Mutating a minibinder against a Clostridium flavodoxin family protein

The target is a flavodoxin family protein from Clostridium.

Target sequence: MKTLIFTASPNKEGNTEVMVKAFLDKLTGEFNIINSYNVNVKPCIDCKFCYSNEGECSIKDDMTKIYKLIEESDNIVVFSPMYFASYPGTFKNIIDRTQIYWSKNHILNVKENKKRRGVLFINAGSEWEGMFNHMEKMFKYFMKGLNGKLLYKLYISNTDNFSVKENEEIIKKIYNIAKKIS

Starting minibinder: NGKGLGNMKGLPLKEKVIVIMENIGKILLDIVDALQKEQQKYPSDSKIAKTLEKIIDSLMKIVAFLIDAINALSKLESNDPKDILQTIIDVANQ

The two are predicted to dock like this:
């Protein structure tokens, strides 16, 4: 199993990075980590170049490497804080640039052979009803473009009042998901 | 594409099996979503929440198996029922 991990936090010592470290402590197999804040990925410009040209993107930047990592991976794992009820903008750029897979599937009729497993970790400072619904729906659509399904999820609210590193039950849940995806 | 059961007419046997597995996986994920919503109504340390967690875990193991089987069948170049069955058995035995 090869695992591609996206992290979408600028904070090296925040709850997102605590969750990533816990996941890595129990993950087996090859993995790569992409922090959306540490890559140069320009937004999709709606140029429609990927409607032909074998589904290639016209923009050559760090997303070129990310496409290869996605294609090699069996597991796609995302760790994100909630920013304004959504993913941080840097990760949304990556999501939007996966438009090439929609083009391959629906315009070029290129069959994807690998079915992928999706895992979503969200942490948020606040707590309110339905707070994770938007991010989960977006992730399912993102995974559908990658010929995959959301299998495992862990959403942590109310982190304004505690830190993830101090919660053994959350850490154990992260460990269990890492073992299942291994 | 053959995503629905009614769209399987004329497909090779291997592709019919893949479509069935995809549809079962979708049904199982819809059930898991409903169970997770029900689980949220209870304290995480309650007997009901723990029972629902075990059921959800079991269903997700089946989904993970279906994904592995679909991937293995997609690489199989045979439509022989014995080869299809053996591929599925090999994935189940991991």
């Amino acid at each position: 199993m090869k695992t591609l991990i996206f992290t979408a936090s600028p904070n090296k010592e925040g709850n997102t990075e605590v969750m990533v470290k816990a996941f890595l402590d129990k993950l087996t197999g090859e993995f790569n980590i992409i922090n959306s804040y540490n890559v140069n990925v320009k937004p999709c410009i709606d140029c429609k170049f990927c409607y032909s040209n074998e589904g290639e993107c016209s923009i050559k930047d760090d997303m070129t490497k990310i496409y290869k990592l996605i294609e090699e991976s069996d597991n796609i794992v995302v760790f994100s804080p909630m920013y304004f009820a959504s993913y941080p903008g840097t990760f949304k750029n990556i999501i939007d640039r996966t438009q090439i897979y929609w083009s391959k599937n629906h315009i070029l009729n290129v069959k994807e052979n690998k079915k992928r497993r999706g895992v979503l970790f969200i942490n948020a400072g606040s707590e309110w009803e339905g707070m994770f619904n938007h991010m989960e729906k977006m992730f399912k659509y993102f995974m559908k473009g990658l010929n995959g399904k959301l299998l495992y999820k862990l959403y942590i609210s109310n982190t304004d009042n505690f830190s993830v590193k101090e919660n053994e039950e959350i850490i154990k849940k992260i460990y269990n998901i890492a073992k299942k995806i291994s | 594409n053959g995503k629905g059961l009614g769209n399987m007419k004329g497909l090779p046997l291997k592709e019919k099996v893949i479509v069935i597995m995809e549809n079962i996986g979708k049904i199982l994920l819809d059930i898991v979503d409903a169970l997770q919503k029900e689980q949220q109504k209870y304290p995480s340390d309650s007997k009901i929440a723990k029972t629902l967690e075990k059921i959800i875990d079991s269903l997700m193991k089946i989904v993970a198996f279906l994904i592995d089987a679909i991937n293995a069948l997609s690489k199989l170049e045979s439509n022989d029922p014995k080869d299809i069955l053996q591929t599925i058995i090999d994935v189940a035995n991991q």

Every gain, loss or lack of change in binding described here, like every structure, is computed rather than measured.

Trial 1. The starting design is the first template, the best design so far against which a mutation is judged. What does D33Q, in the binder's first helix, do to it?

Result: The variant is predicted to bind more weakly. Asp33 forms a salt bridge with the target's Lys140, while also lying near the target's negatively charged Glu136. Neutral glutamine would remove both the ion pair and the repulsion, and the variant cannot be placed reliably on the target. The attraction seems to be worth more than the repulsion costs.

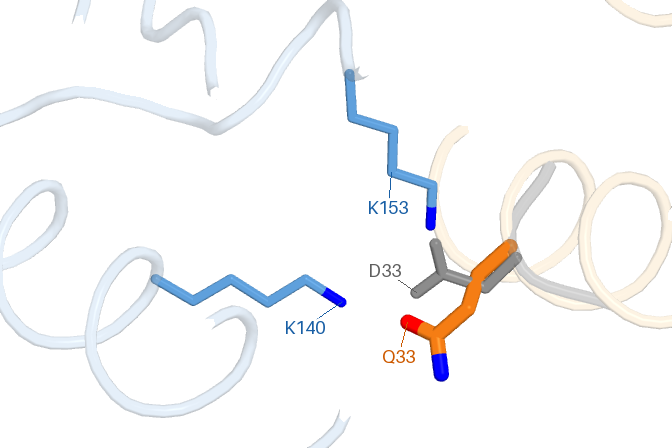
D33Q laid onto the template's pose near target Lys140 and Lys153, with the old side chain in gray, the new one in orange and target residues in blue. The close-ups each come from a single predicted structure, whose polar contacts are dashed; the text counts only contacts that most of the models share.

Trial 2. How does the same exchange fare in the second helix, as D57Q?

Result: This mutation is computed to be unfavorable. Asp57 pairs with the target's Lys180, and with glutamine in its place no dependable model of the complex emerges. An amide can accept a hydrogen bond from lysine but offers no opposite charge, so the lost salt bridge is the likely cause.

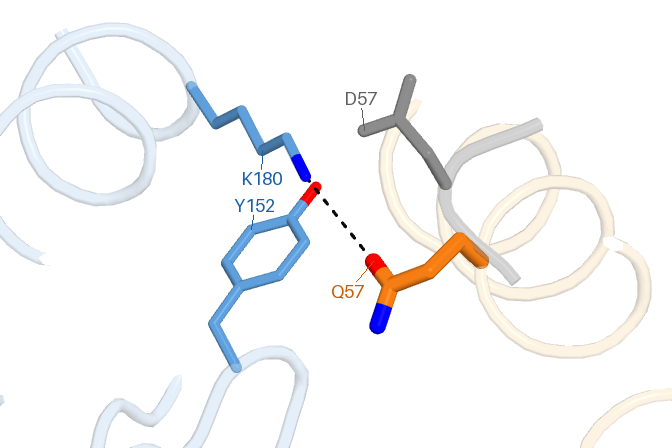
D57Q with target residues Tyr152 and Lys180.

Trial 3. What happens when A64Y puts a large ring in place of a methyl group on the second helix?

Result: A64Y is predicted to weaken binding. Ala64 only grazes the target's Arg117, Leu151 and Tyr152. Such light contact can mean either an unfilled pocket or a gap too narrow for anything bigger. The variant's binding mode is uncertain, but crowding is a reasonable guess.

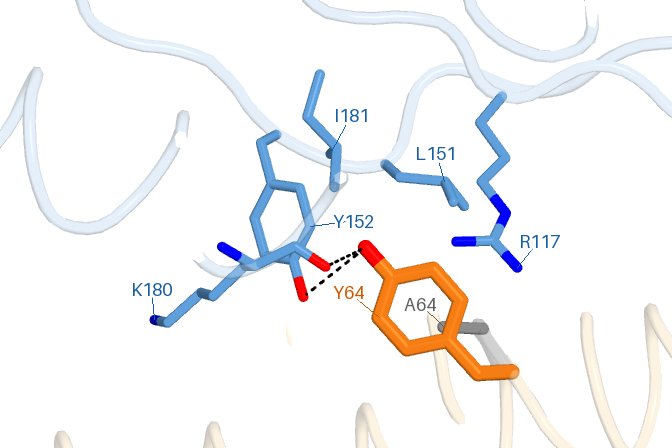
A64Y among target residues Arg117, Leu151, Tyr152, Lys180 and Ile181.

Trial 4. What about a tyrosine on the first helix, through E22Y?

Result: Weaker binding is predicted. In this template Glu22 just brushes the target's Lys115, and the tyrosine variant has no well-defined position on the target. So slight a contact does little to explain the loss, although a negative charge can attract nearby lysines without touching them.

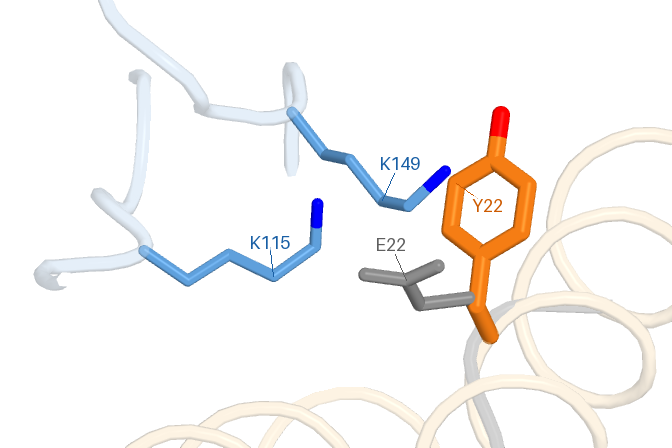
E22Y overlaid on the template's pose, beside target Lys115 and Lys149.

Trial 5. How does the second helix respond to D68Y, which trades an acid for an aromatic ring?

Result: The trade is computed to be unfavorable. Asp68 makes a salt bridge with the target's Arg117. Tyrosine can in principle stack against arginine, but the modelling gives no trustworthy arrangement for this variant, which suggests that a ring is a poor substitute for the ion pair.

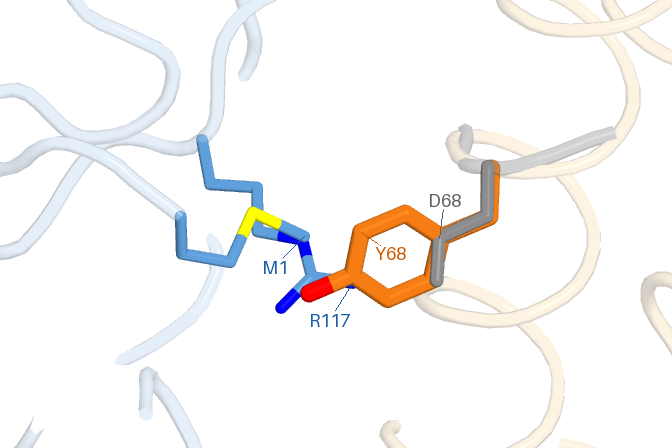
D68Y laid onto the template's pose, with target Met1 and Arg117.

Trial 6. Does D68F, the same ring without its hydroxyl, behave differently?

Result: This variant is also predicted to bind more weakly than the template. Phenylalanine cannot keep the salt bridge to the target's Arg117, and the complex is again poorly defined. Since both rings lose ground, the trouble probably lies in what they share: more bulk and no charge.

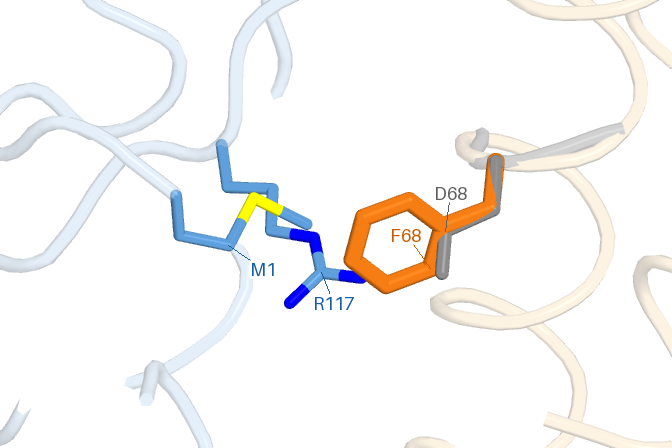
D68F superimposed on the template's pose, with target Met1 and Arg117.

Trial 7. One helical turn further along, what is the effect of N71Y?

Result: The mutation is predicted to weaken binding. Asn71 rests against the target's Lys115 and hydrogen bonds to its backbone. A backbone bond demands a polar group at the proper distance and angle, and tyrosine's hydroxyl probably reaches too far. No reliable structure of the variant is available to confirm this.

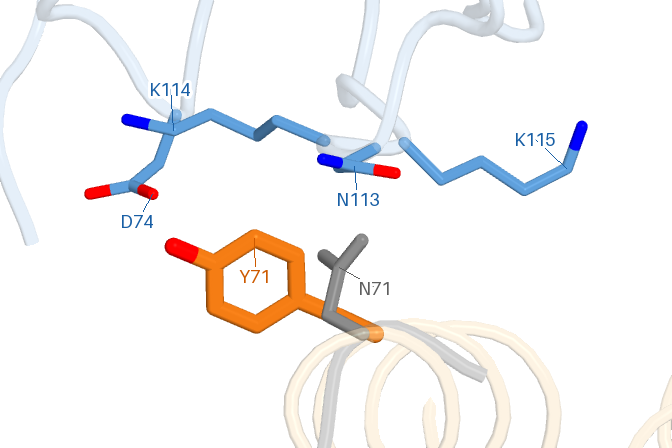
N71Y overlaid on the template's pose, near target Asp74, Asn113, Lys114 and Lys115.

Trial 8. What follows when M60D swaps a long, nonpolar side chain on the second helix for a short acid?

Result: Predicted binding is essentially unchanged. Met60 lies against the target's Leu151, whereas Asp60 leans on the neighboring Tyr152, and the binder's Ile67 loses its own contact with Leu151. That so different a residue does about as well suggests that methionine's packing contributes little. The template keeps Met60.

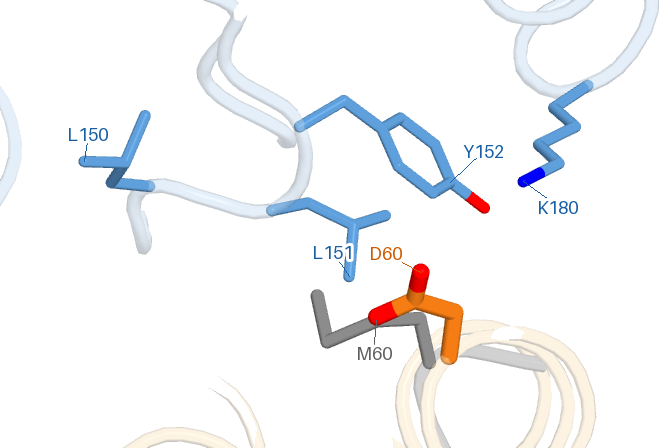
M60D with target residues Leu150, Leu151, Tyr152 and Lys180.

Trial 9. What does trimming one carbon from the second helix with I70V do?

Result: The smaller residue is computed to be unfavorable. Ile70 presses against the target's Lys115, whose side chain offers a stretch of hydrocarbon below its charged tip. Valine may be too short to reach it, and it is also a poorer helix former. Both explanations are tentative, because the variant's placement is uncertain.

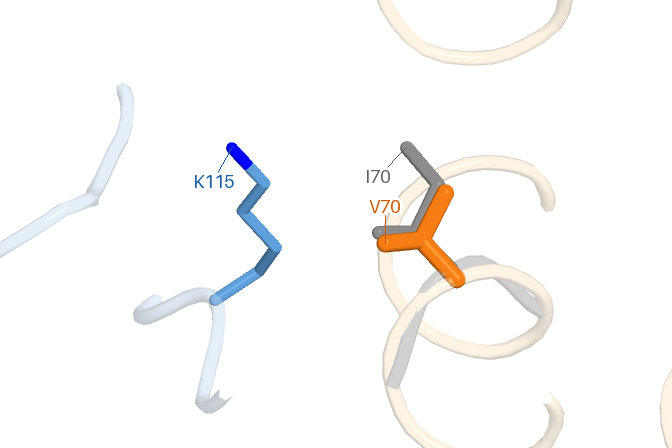
I70V beside target Lys115.

Trial 10. How does S74Y, a turn beyond Ile70 and Asn71, affect the binder?

Result: The variant is predicted to bind more tightly. Ser74 scarcely reaches the target's Asn113, while Tyr74 lies along Asn113, Lys114 and Lys115 in a target loop. The binder's Val63 loses contact with the target's Leu151, but the broader coverage of the loop apparently outweighs that. Serine had little contact to give up, and the loop seems to leave room for a ring. S74Y is carried forward in the new template.

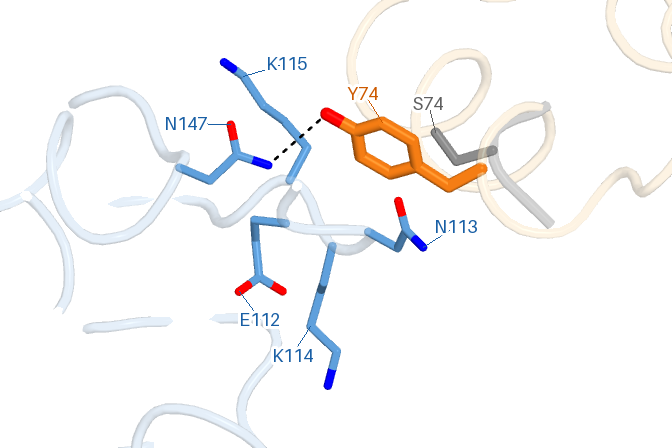
S74Y with target residues Glu112, Asn113, Lys114, Lys115 and Asn147.

Trial 11. With Tyr74 in place, what does E22F do on the first helix?

Result: E22F is predicted to weaken binding sharply. In the current template, Glu22 both touches the target's Lys115 and forms a salt bridge with it. Phenylalanine cannot supply that charge, and no convincing complex is found. Together with E22Y, this points to a site that prefers an acid to a ring.

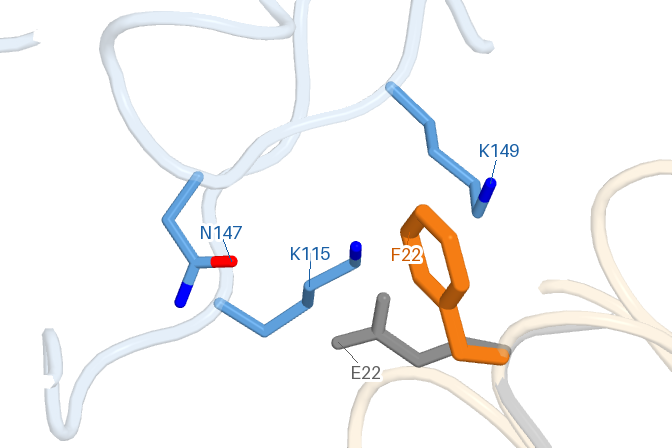
E22F laid onto the template's pose, near target Lys115, Asn147 and Lys149.

Trial 12. What if D33L gives the first helix a nonpolar side chain shaped much like aspartate?

Result: The mutation is computed to be strongly unfavorable. Asp33 still pairs with the target's Lys140, close to Glu136. Leucine would break that pair and put hydrocarbon among charged groups, and the variant's fit to the target is unresolved. Glutamine and leucine differ in polarity, yet both fare worse than aspartate, so the negative charge is probably what counts.

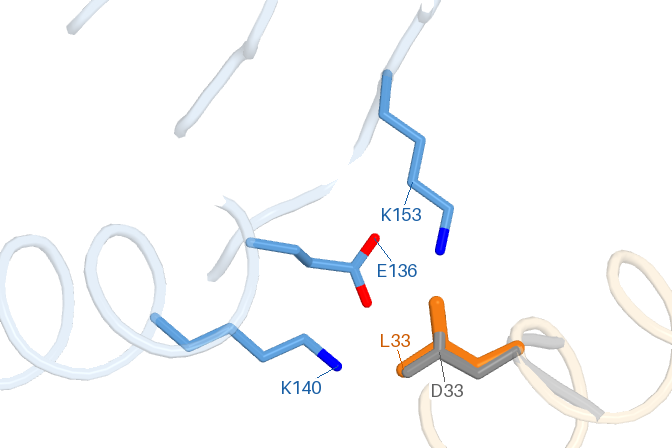
D33L superimposed on the template's pose, with target Glu136, Lys140 and Lys153.

Trial 13. How does M60Q, which keeps roughly methionine's length but ends in an amide, compare with the template?

Result: M60Q is predicted to strengthen binding greatly. In this template Met60 contacts Leu151 and Tyr152 on a target strand. Gln60 keeps both contacts and adds a hydrogen bond to the backbone of Leu151. That bond plausibly explains the contrast with Asp60, which is shorter, has no side-chain hydrogen bond donor and makes no such link.

Other contacts shift too and may share in the gain. The binder's Glu22 picks up a backbone hydrogen bond with target Lys149, Val63 regains target Leu151, and Tyr74 extends to target Glu112, while Ile67 lets go of Leu151. The template now carries M60Q and S74Y.

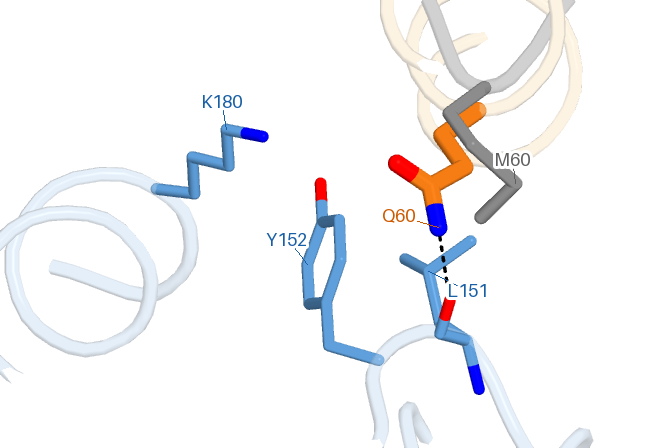
M60Q with target residues Leu151, Tyr152 and Lys180.

Trial 14. What comes of reversing a charge on the second helix with D68R?

Result: This variant is predicted to bind far more weakly. The salt bridge from Asp68 to the target's Arg117 would give way to two neighboring positive charges, and the binder no longer settles into a credible position. Tyrosine, phenylalanine and arginine all fall short here, which argues that the position needs its acid.

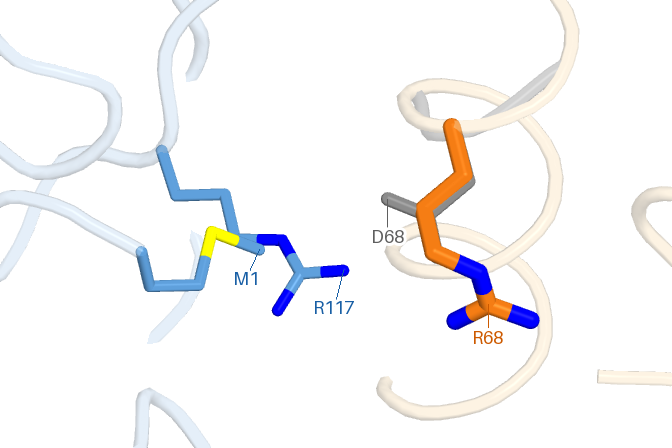
D68R overlaid on the template's pose, beside target Met1 and Arg117.

Trial 15. What happens when N71S shortens a polar side chain facing the target loop?

Result: The mutation is computed to be about neutral. Ser71 retains the hydrogen bond to the backbone of the target's Lys115 but not asparagine's packing against that residue. A salt bridge between the binder's Glu15 and the target's Lys111 also disappears. Set beside N71Y, this suggests that the essential feature is a compact side chain able to make the backbone bond. The template keeps Asn71.

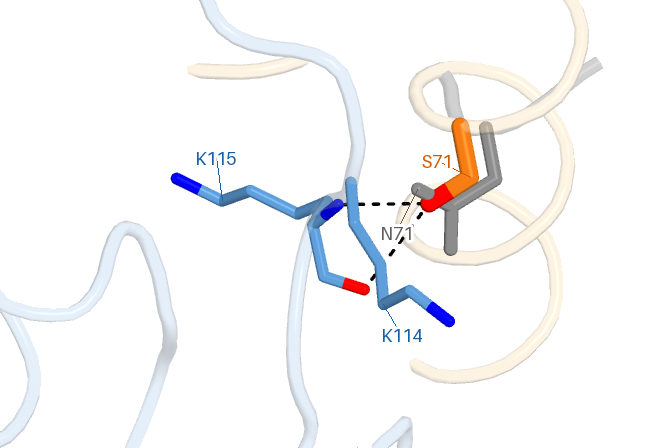
N71S with target residues Lys114 and Lys115.

The best design overall combines M60Q and S74Y. Its interface is modelled with confidence, and it is predicted to bind far more tightly than the starting design.

Final sequence: NGKGLGNMKGLPLKEKVIVIMENIGKILLDIVDALQKEQQKYPSDSKIAKTLEKIIDSLQKIVAFLIDAINALYKLESNDPKDILQTIIDVANQ

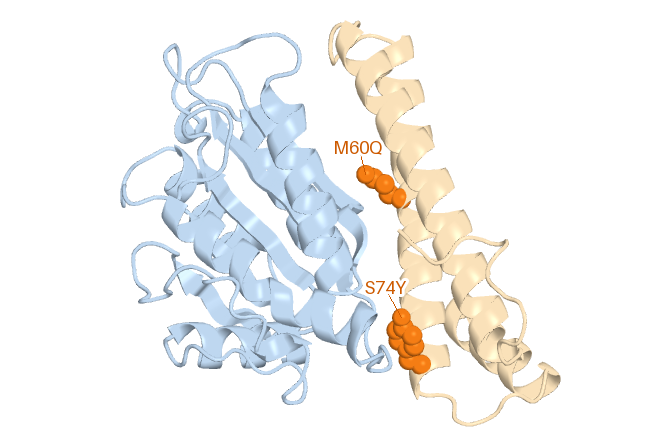
The whole final complex, with the target in pale blue, the binder in pale orange and the side chains changed by M60Q and S74Y as orange spheres.

Against this target, the predictions favor a binder that meets lysines and arginine with acids. The binder's Glu22 pairs with target Lys115 and Lys149, Asp33 with Lys140 and Lys153, Asp57 with Lys180, and Asp68 with Arg117. Every replacement tried at those four positions is computed to be unfavorable.

They also favor polar side chains sized to reach the target's backbone: glutamine at binder position 60 for Leu151, and asparagine or serine at 71 for Lys115. The target loop from Glu112 to Lys115 suits tyrosine at binder position 74, with isoleucine preferred to valine at 70. The binder's Leu29, Val63 and Ile67 add nonpolar packing, while its Glu15 and Ser44 reach target Lys111 and Glu169, though no trial tests these five residues directly.

What the predictions discourage is removing or reversing the paired negative charges, shortening Ile70, or placing aromatic rings at binder positions 22, 64, 68 and 71. Extra bulk appears useful where there is both room for it and little existing contact to lose.